Biochemist: A methionine stands out at this site, on a target loop where the binder's strand meets one of its helices. The target is a NUDIX hydrolase from Gammaproteobacteria: SKVLLCKRAIAPRKCYWTLPAGFMENAESTPQAATRETREEACAEVDLANLYTLIDLPHINQVFMIFRAELVGGFSAGPESLEVALFDEHEIPWDELAFITIERTLRHFYADRPHDEFPLHISMVTPEDRERY

The starting design is an 82-residue minibinder: SLTGPDAFVELRLRPESFPLIRALLESDEAKKARPLSAAQEAEIRRFFEQVGRRFSVSPATVERLARHVVGVFSQHLRRLAQ

The two are predicted to dock like this:
């Protein structure tokens, strides 16, 4: 099936494709935060399935948790998105993804999908990775 | 297998995501090179325990993730004190 991506309307990486994303706030639960970010960026609802990638970004003192989810209903561009669209695997705009975290997650996803098994992938963004992006 | 189109949602953790740690960062005490308190570490641990229960992550993995995040944030606080 297809994957939902959002084209960024704001810096950094304006016009690059990203996932609905944001910071956990005020001790929100994960469903609350995911609902808020998805509504703001894609005007959409998701059902969270599993924690899929966890990526440590020590250079900015952050940890990203990326969840697989199912899109429920429709979608449209929110204020922070120029465009929201569904992509088949062969349509993924690899050269226009906003951040290495997105690329890494999608590459894991398409490697896992033929096996229908989606284990948790844990990694870190290294200085070498940052030089590439 | 999921029945609708696939999506991914990225949720970002930073020290300010946790109220007790945010309170520290907003105080003058952040500059005193203090390690995270037991209460602050417990706040992080409880978050990952909830993630583990919600998403069926093993207790061993939950503990590993919590310990990792405590380490990342502790290192950040030490850098701010220098």
């Amino acid at each position: 099936s297809k994957v939902l991506l959002c084209k960024r309307a704001i810096a950094p990486r304006k016009c690059y494709w990203t996932l609905p994303a944001g910071f956990m706030e005020n001790a929100e639960s994960t469903p609350q935060a995911a609902t808020r970010e998805t509504r703001e960026e894609a005007c959409a609802e998701v059902d969270l399935a599993n924690l899929y990638t966890l990526i440590d970004l020590p250079h900015i003192n952050q940890v990203f948790m990326i969840f697989r989810a199912e899109l429920v209903g429709g979608f449209s561009a929110g204020p922070e998105s120029l465009e929201v669209a569904l992509f088949d695997e062969h349509e993924i705009p690899w050269d226009e993804l906003a951040f290495i975290t997105i690329e890494r997650t999608l590459r894991h996803f398409y490697a896992d999908r033929p096996h229908d098994e989606f284990p948790l992938h844990i990694s870190m963004v290294t200085p070498e990775d940052r030089e590439r992006y | 297998s999921l029945t609708g189109p696939d999506a991914f949602v990225e949720l970002r953790l930073r020290p300010e995501s946790f109220p007790l740690i945010r309170a520290l960062l907003e105080s003058d005490e952040a500059k005193k090179a203090r390690p995270l308190s037991a209460a602050q570490e417990a706040e992080i641990r409880r978050f990952f325990e909830q993630v583990g229960r919600r998403f069926s992550v093993s207790p061993a993995t939950v503990e590993r993730l919590a310990r990792h995040v405590v380490g990342v944030f502790s290192q950040h606080l030490r850098r701010l004190a220098q």

Structural biologist: That is the target's Met24. The binder's strand, residues 6 to 13, pairs with the target's backbone, while its second and third helices pack against nearby side chains. All structures and outcomes here are computed, with none measured by experiment.

Biochemist: Up, down or flat: how does R14A with F48D affect binding?

Structural biologist: Far down, in the prediction. Ala14 only grazes the target's Phe23, where the loop arginine rested, and Asp48 puts a charge on the second helix near the target's hydrophobic Leu54 and Met65. The binder shifts, and either mutation could be responsible.

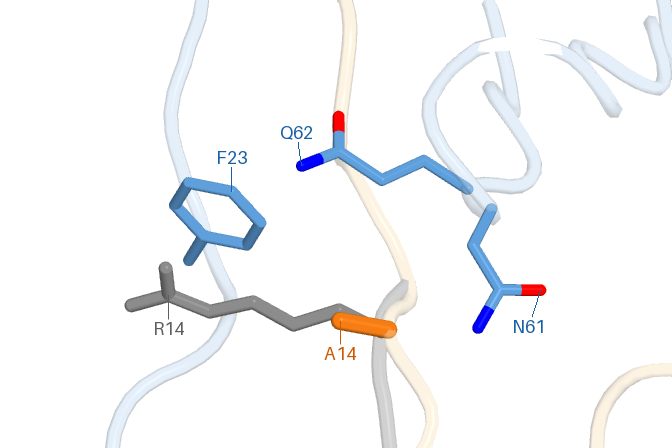
R14A near target Phe23, Asn61 and Gln62, with the old side chain gray, the new one orange and target residues blue. Only one of the repeated predictions is pictured each time, with dashes for its possible hydrogen bonds; the description keeps to bonds found in a majority of the models.

Biochemist: Is R14Q with L65F a gain or a loss?

Structural biologist: A predicted loss. Gln14 still meets the target's Phe23, and Phe65, on the third helix, keeps leucine's contacts with target Leu54 and Ile122, so the contacts don't explain it.

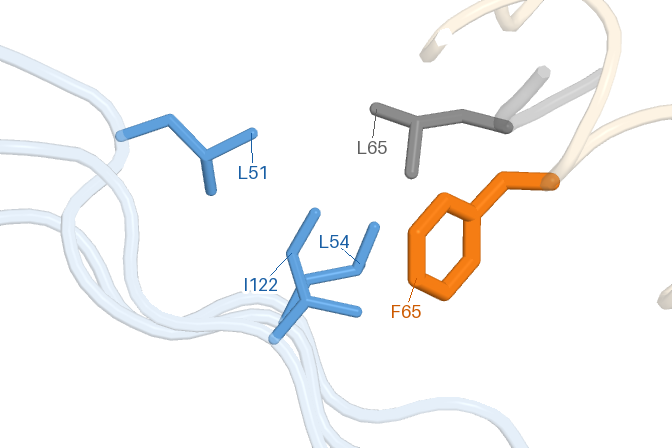
L65F beside target Leu51, Leu54 and Ile122.

Biochemist: What's the binding outcome of L2N with R79K?

Structural biologist: No meaningful shift is predicted. Asn2 lets go of the target's Ala49, Ala69 and Glu70, and Lys79 loses arginine's hydrogen bond to target Asn61. These contacts near the binder's ends look dispensable, and the starting design remains the baseline.

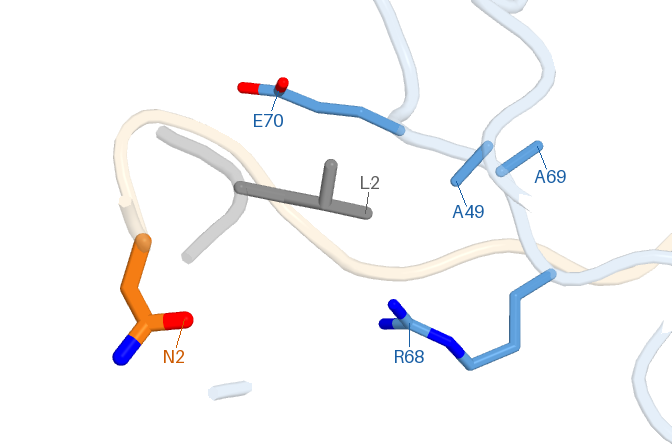
L2N near target Ala49, Ala69 and Glu70.

Biochemist: Which direction does binding move with L2A and V9I?

Structural biologist: Nowhere; the prediction stays flat. Ala2 loses leucine's packing. On the strand, the larger Ile9 keeps its backbone bond to target Phe67 and reaches beyond Ala34 to the target's Pro20 and Val46, without net benefit.

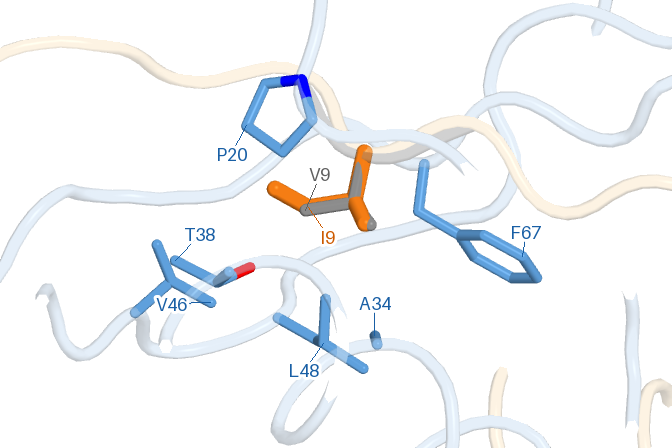
V9I among target Pro20, Ala34, Val46 and Phe67.

Biochemist: Up, down or flat for F47Y with V69S?

Structural biologist: Flat, as modelled. Tyr47 keeps an aromatic ring against the target's Met24 and Met65 and hydrogen-bonds to its Thr30. The smaller, polar Ser69 nearly loses touch with target Val63, so the effects may offset each other.

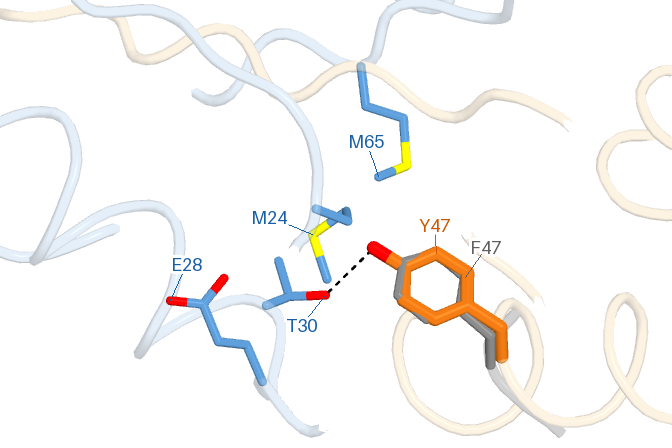
F47Y beside target Met24, Thr30 and Met65.

Biochemist: Would you call F8M with L13Q a gain or a loss?

Structural biologist: A large predicted loss. In the baseline, Phe8 fills a pocket including the target's Leu19, Ile66 and Leu106, and Leu13 lies against target Met24 and Met65. Disturbing both hydrophobic anchors may unseat the strand, but this candidate cannot be placed reliably, so its contacts are unknown.

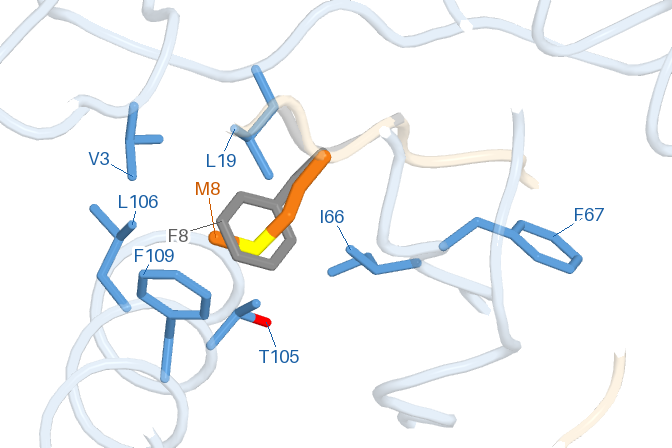
F8M with target Leu19, Ile66, Leu106 and Phe109.

Biochemist: What's the outcome of L13W with R64V?

Structural biologist: A reduction in predicted binding. Trp13 keeps the target's Met65 but loses Met24, as do binder residues 11, 12 and 47 as the binder moves. The indole may be too bulky there, although Val64 also gives up a faint contact with target Ile122.

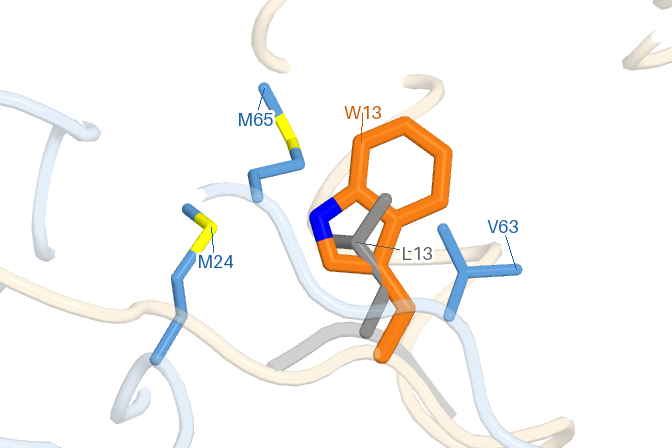
L13W beside target Met24, Val63 and Met65.

Biochemist: Which way does binding move with R14L and P15Y?

Structural biologist: Steeply downward, by prediction. Leu14 touches the target's Phe23 and Gln62, and Tyr15 settles against its Asn61, but target Met24 loses its backbone bond to binder Arg12 and its packing with binder Leu13. The altered loop may disturb the strand's end.

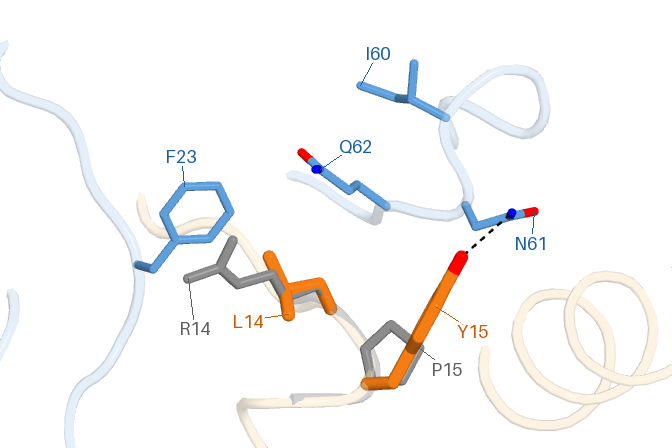
R14L and P15Y near target Phe23, Asn61 and Gln62.

Biochemist: Up, down or flat with E10D and F48W?

Structural biologist: Computed binding is flat. The shorter Asp10 retains glutamate's backbone bonds and packing. Trp48 fits more closely against the target's Leu54 and Met65, while binder Val69 loses target Val63. The baseline is still the starting design.

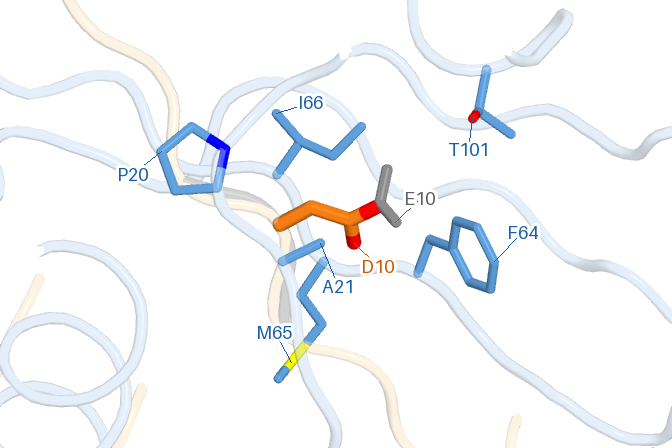
E10D among target Pro20, Ala21, Phe64 and Ile66.

Biochemist: Is D6E with F8L a gain or a loss?

Structural biologist: A predicted gain, and both mutations enter the baseline. Glu6 keeps aspartate's hydrogen bonds and adds a salt bridge to the target's Arg68, plausibly through its extra reach. Leu8 touches less of the pocket than phenylalanine but holds target Leu19, Ile66, Thr105 and Leu106. Neither mutation can be credited alone.

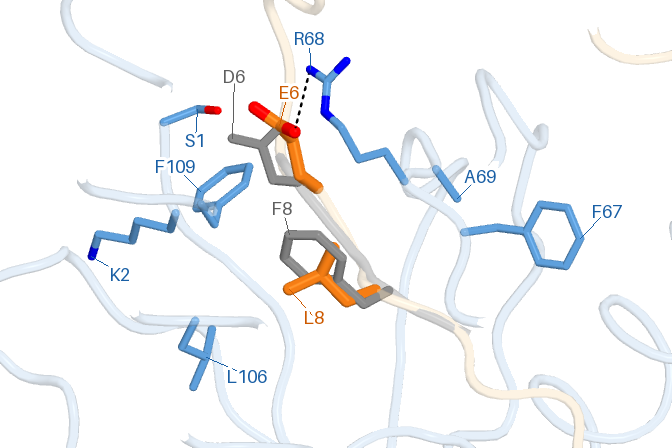
F8L and D6E near target Ser1, Arg68, Leu106 and Phe109.

Biochemist: What's the binding outcome of P5V with E10R?

Structural biologist: A predicted reduction. Val5 loses proline's backbone bond to the target's Leu71. Arg10 forms a salt bridge with target Glu41 but gives up the backbone bond to Gly22 and packing on Ala21 there. The charge pair apparently cannot repay the lost backbone pairing.

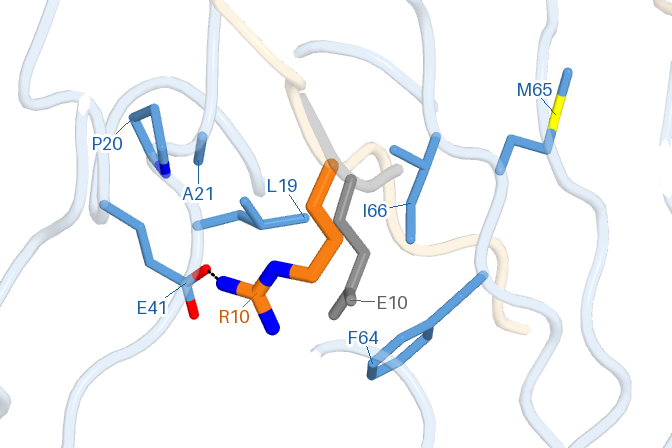
E10R among target Pro20, Ala21, Glu41 and Phe64.

Biochemist: Which direction with E6R and L65F?

Structural biologist: Downward, as modelled. Arg6 pairs with the target's Glu70, but it brings a positive charge close to target Arg68, probably turning attraction into repulsion. Phe65 adds contact with target Leu51, yet it appears in an earlier losing candidate and may share the blame.

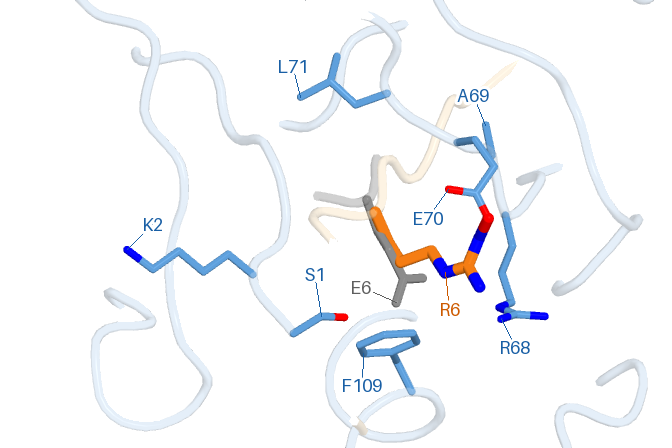
E6R near target Lys2, Arg68 and Glu70.

Biochemist: Up, down or flat for L11R with F55Y?

Structural biologist: Sharply down in the prediction, with no dependable placement of the binder. The baseline's Leu11 sits against target Thr30, Ala33, Ala34 and Phe67, and its Phe55 covers an overlapping patch. Burying arginine there is probably costly, though tyrosine's hydroxyl could contribute.

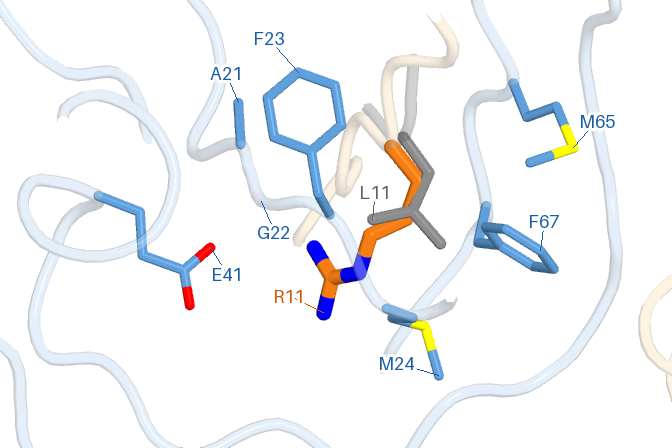
L11R with target Met24, Glu41, Met65 and Phe67.

Biochemist: In your view, is G4Q with R14V a gain or a loss?

Structural biologist: A loss is expected. Gln4 drops glycine's backbone bond to the target's Ser1, and binder Leu2 loses packing. Val14 touches target Phe23 and Gln62, so simply reaching Phe23 may not replace what arginine offers.

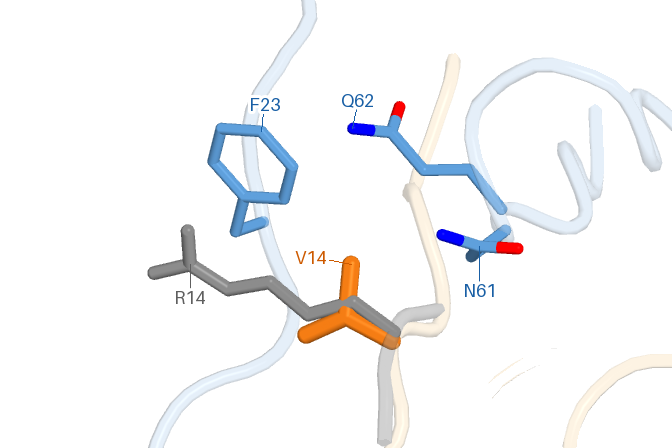
R14V near target Phe23, Asn61 and Gln62.

Biochemist: What's the outcome of G4R with F55W?

Structural biologist: No meaningful change in predicted binding, so neither is kept. Arg4 trades the bond to target Ser1 for salt bridges with target Asp47 and Glu70. Trp55 stays on the target's Leu48 and Phe67 and hydrogen-bonds to its Thr30, suggesting room for a larger ring.

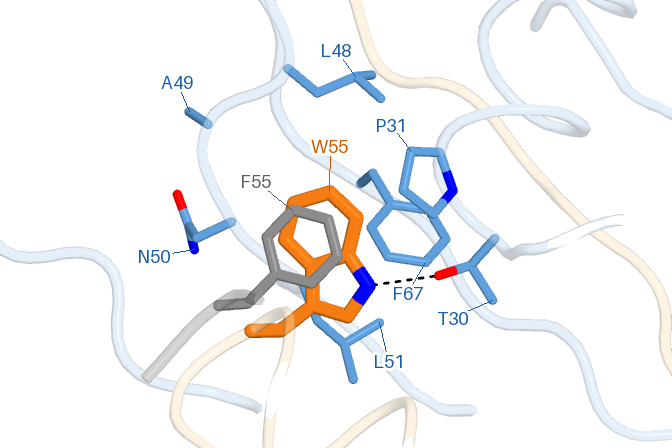
F55W against target Thr30, Pro31, Leu48 and Phe67.

Biochemist: Where does binding go with P15E and F55L?

Structural biologist: Far downward, by prediction. The binder repositions, and Leu55 ends up at the target's Asn61, away from its Leu48 and Phe67. Glu15, like proline, only brushes that asparagine. Losing the aromatic ring, the loop's rigidity or both could explain it.

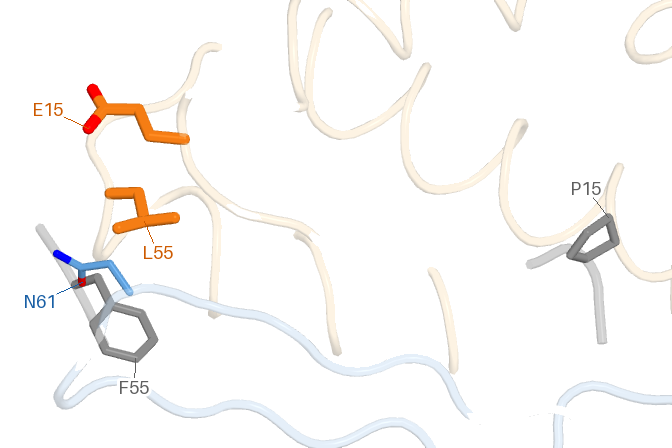
F55L and P15E with target Asn61, the old binder overlaid on the new pose.

Biochemist: Up, down or flat with L8T and V69P?

Structural biologist: Down, as computed. Thr8 retains only the target's Leu19 from leucine's pocket, and residue 69 moves from target Val63 to Leu51 as the binder shifts. Threonine is probably too small and polar, and proline may distort the third helix.

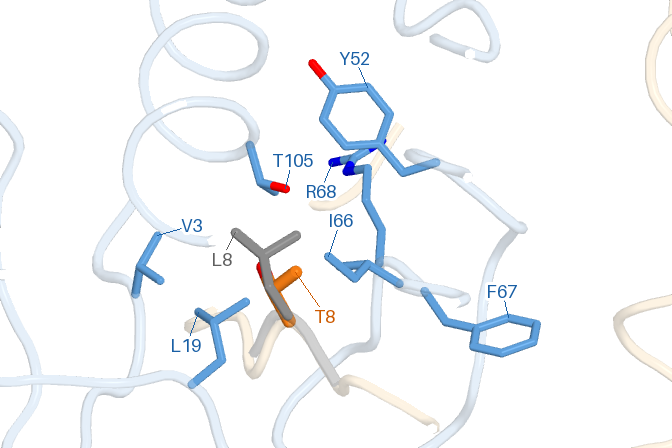
L8T with target Leu19, Ile66, Arg68 and Thr105.

Biochemist: Gain or loss for V51Y with V72H?

Structural biologist: A heavy predicted loss. Val51 rests on the target's Met65, and Val72 on its Asp56, Asn61 and Val63. In the rearranged complex, Tyr51 meets target Val63 and His72 lands by target Thr30, Pro31 and Phe67. The original helix packing may have no room for these larger residues.

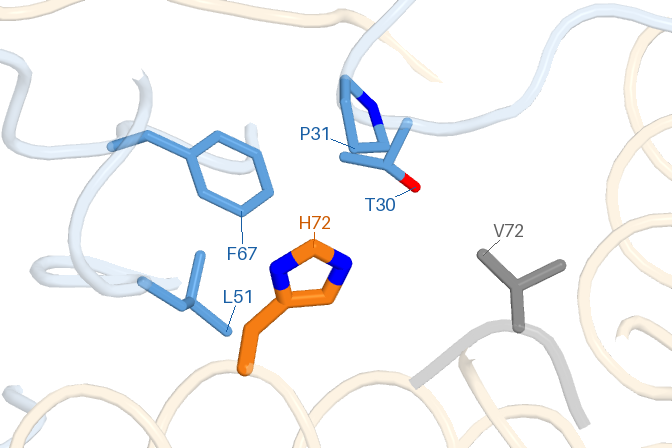
V72H near target Thr30, Pro31 and Phe67, the old binder overlaid on the new pose.

Biochemist: What's the binding outcome of L11I with R64E?

Structural biologist: A predicted improvement, and both are kept. Ile11 preserves the backbone bond to target Met65 and packing on the target's Ala33 and Ala34, exchanging its Thr30 and Phe67 for Met24. Glu64 touches target Ile122 as arginine did. Beta-branched isoleucine generally suits strands, but the contacts don't settle which mutation helps.

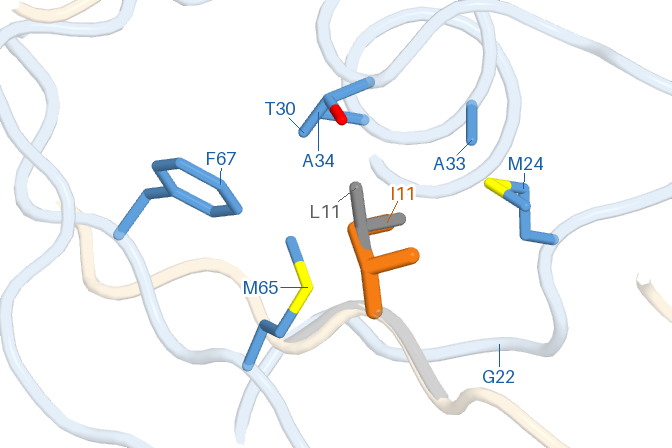
L11I among target Met24, Ala33, Ala34 and Met65.

Biochemist: Which candidate is best overall?

Structural biologist: That one, carrying D6E, F8L, L11I and R64E. It is predicted to bind better than the start, with a confidently modelled interface: SLTGPEALVEIRLRPESFPLIRALLESDEAKKARPLSAAQEAEIRRFFEQVGRRFSVSPATVEELARHVVGVFSQHLRRLAQ

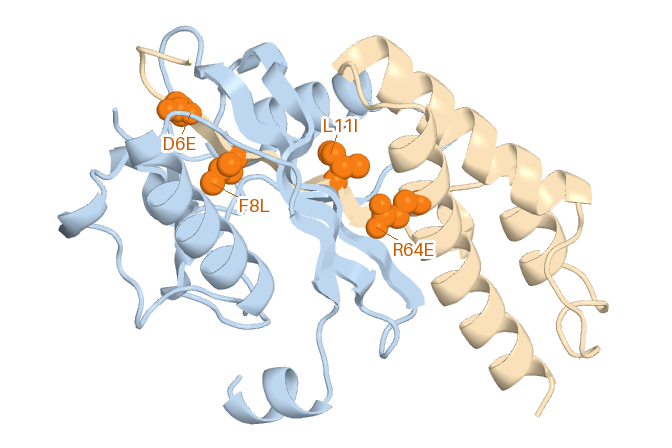
The final complex, with the target pale blue, the binder pale orange and side chains that differ from the start as orange spheres.

Biochemist: So what does this target want from a binder?

Structural biologist: The predictions favor a strand with intact backbone pairing, including the bonds to target Gly22 and Met24. Because mutations come in pairs, individual preferences are inferences: glutamate at binder position 6 to reach target Arg68, leucine at 8 for the hydrophobic pocket, isoleucine at 11 and leucine at 13 beside target Met24, and an acidic residue at 10. Every candidate replacing the binder's Arg14 fares worse.

On the binder's helices, they favor aromatic rings at 47 and 55, compact valines at 51 and 72, and leucine at 65. They argue against arginine at 6, 10 or 11, small polar residues at 8, aspartate at 48 and proline in the third helix. Extra contacts alone earn little, and every candidate that shifts the binder's seating is predicted to bind less well.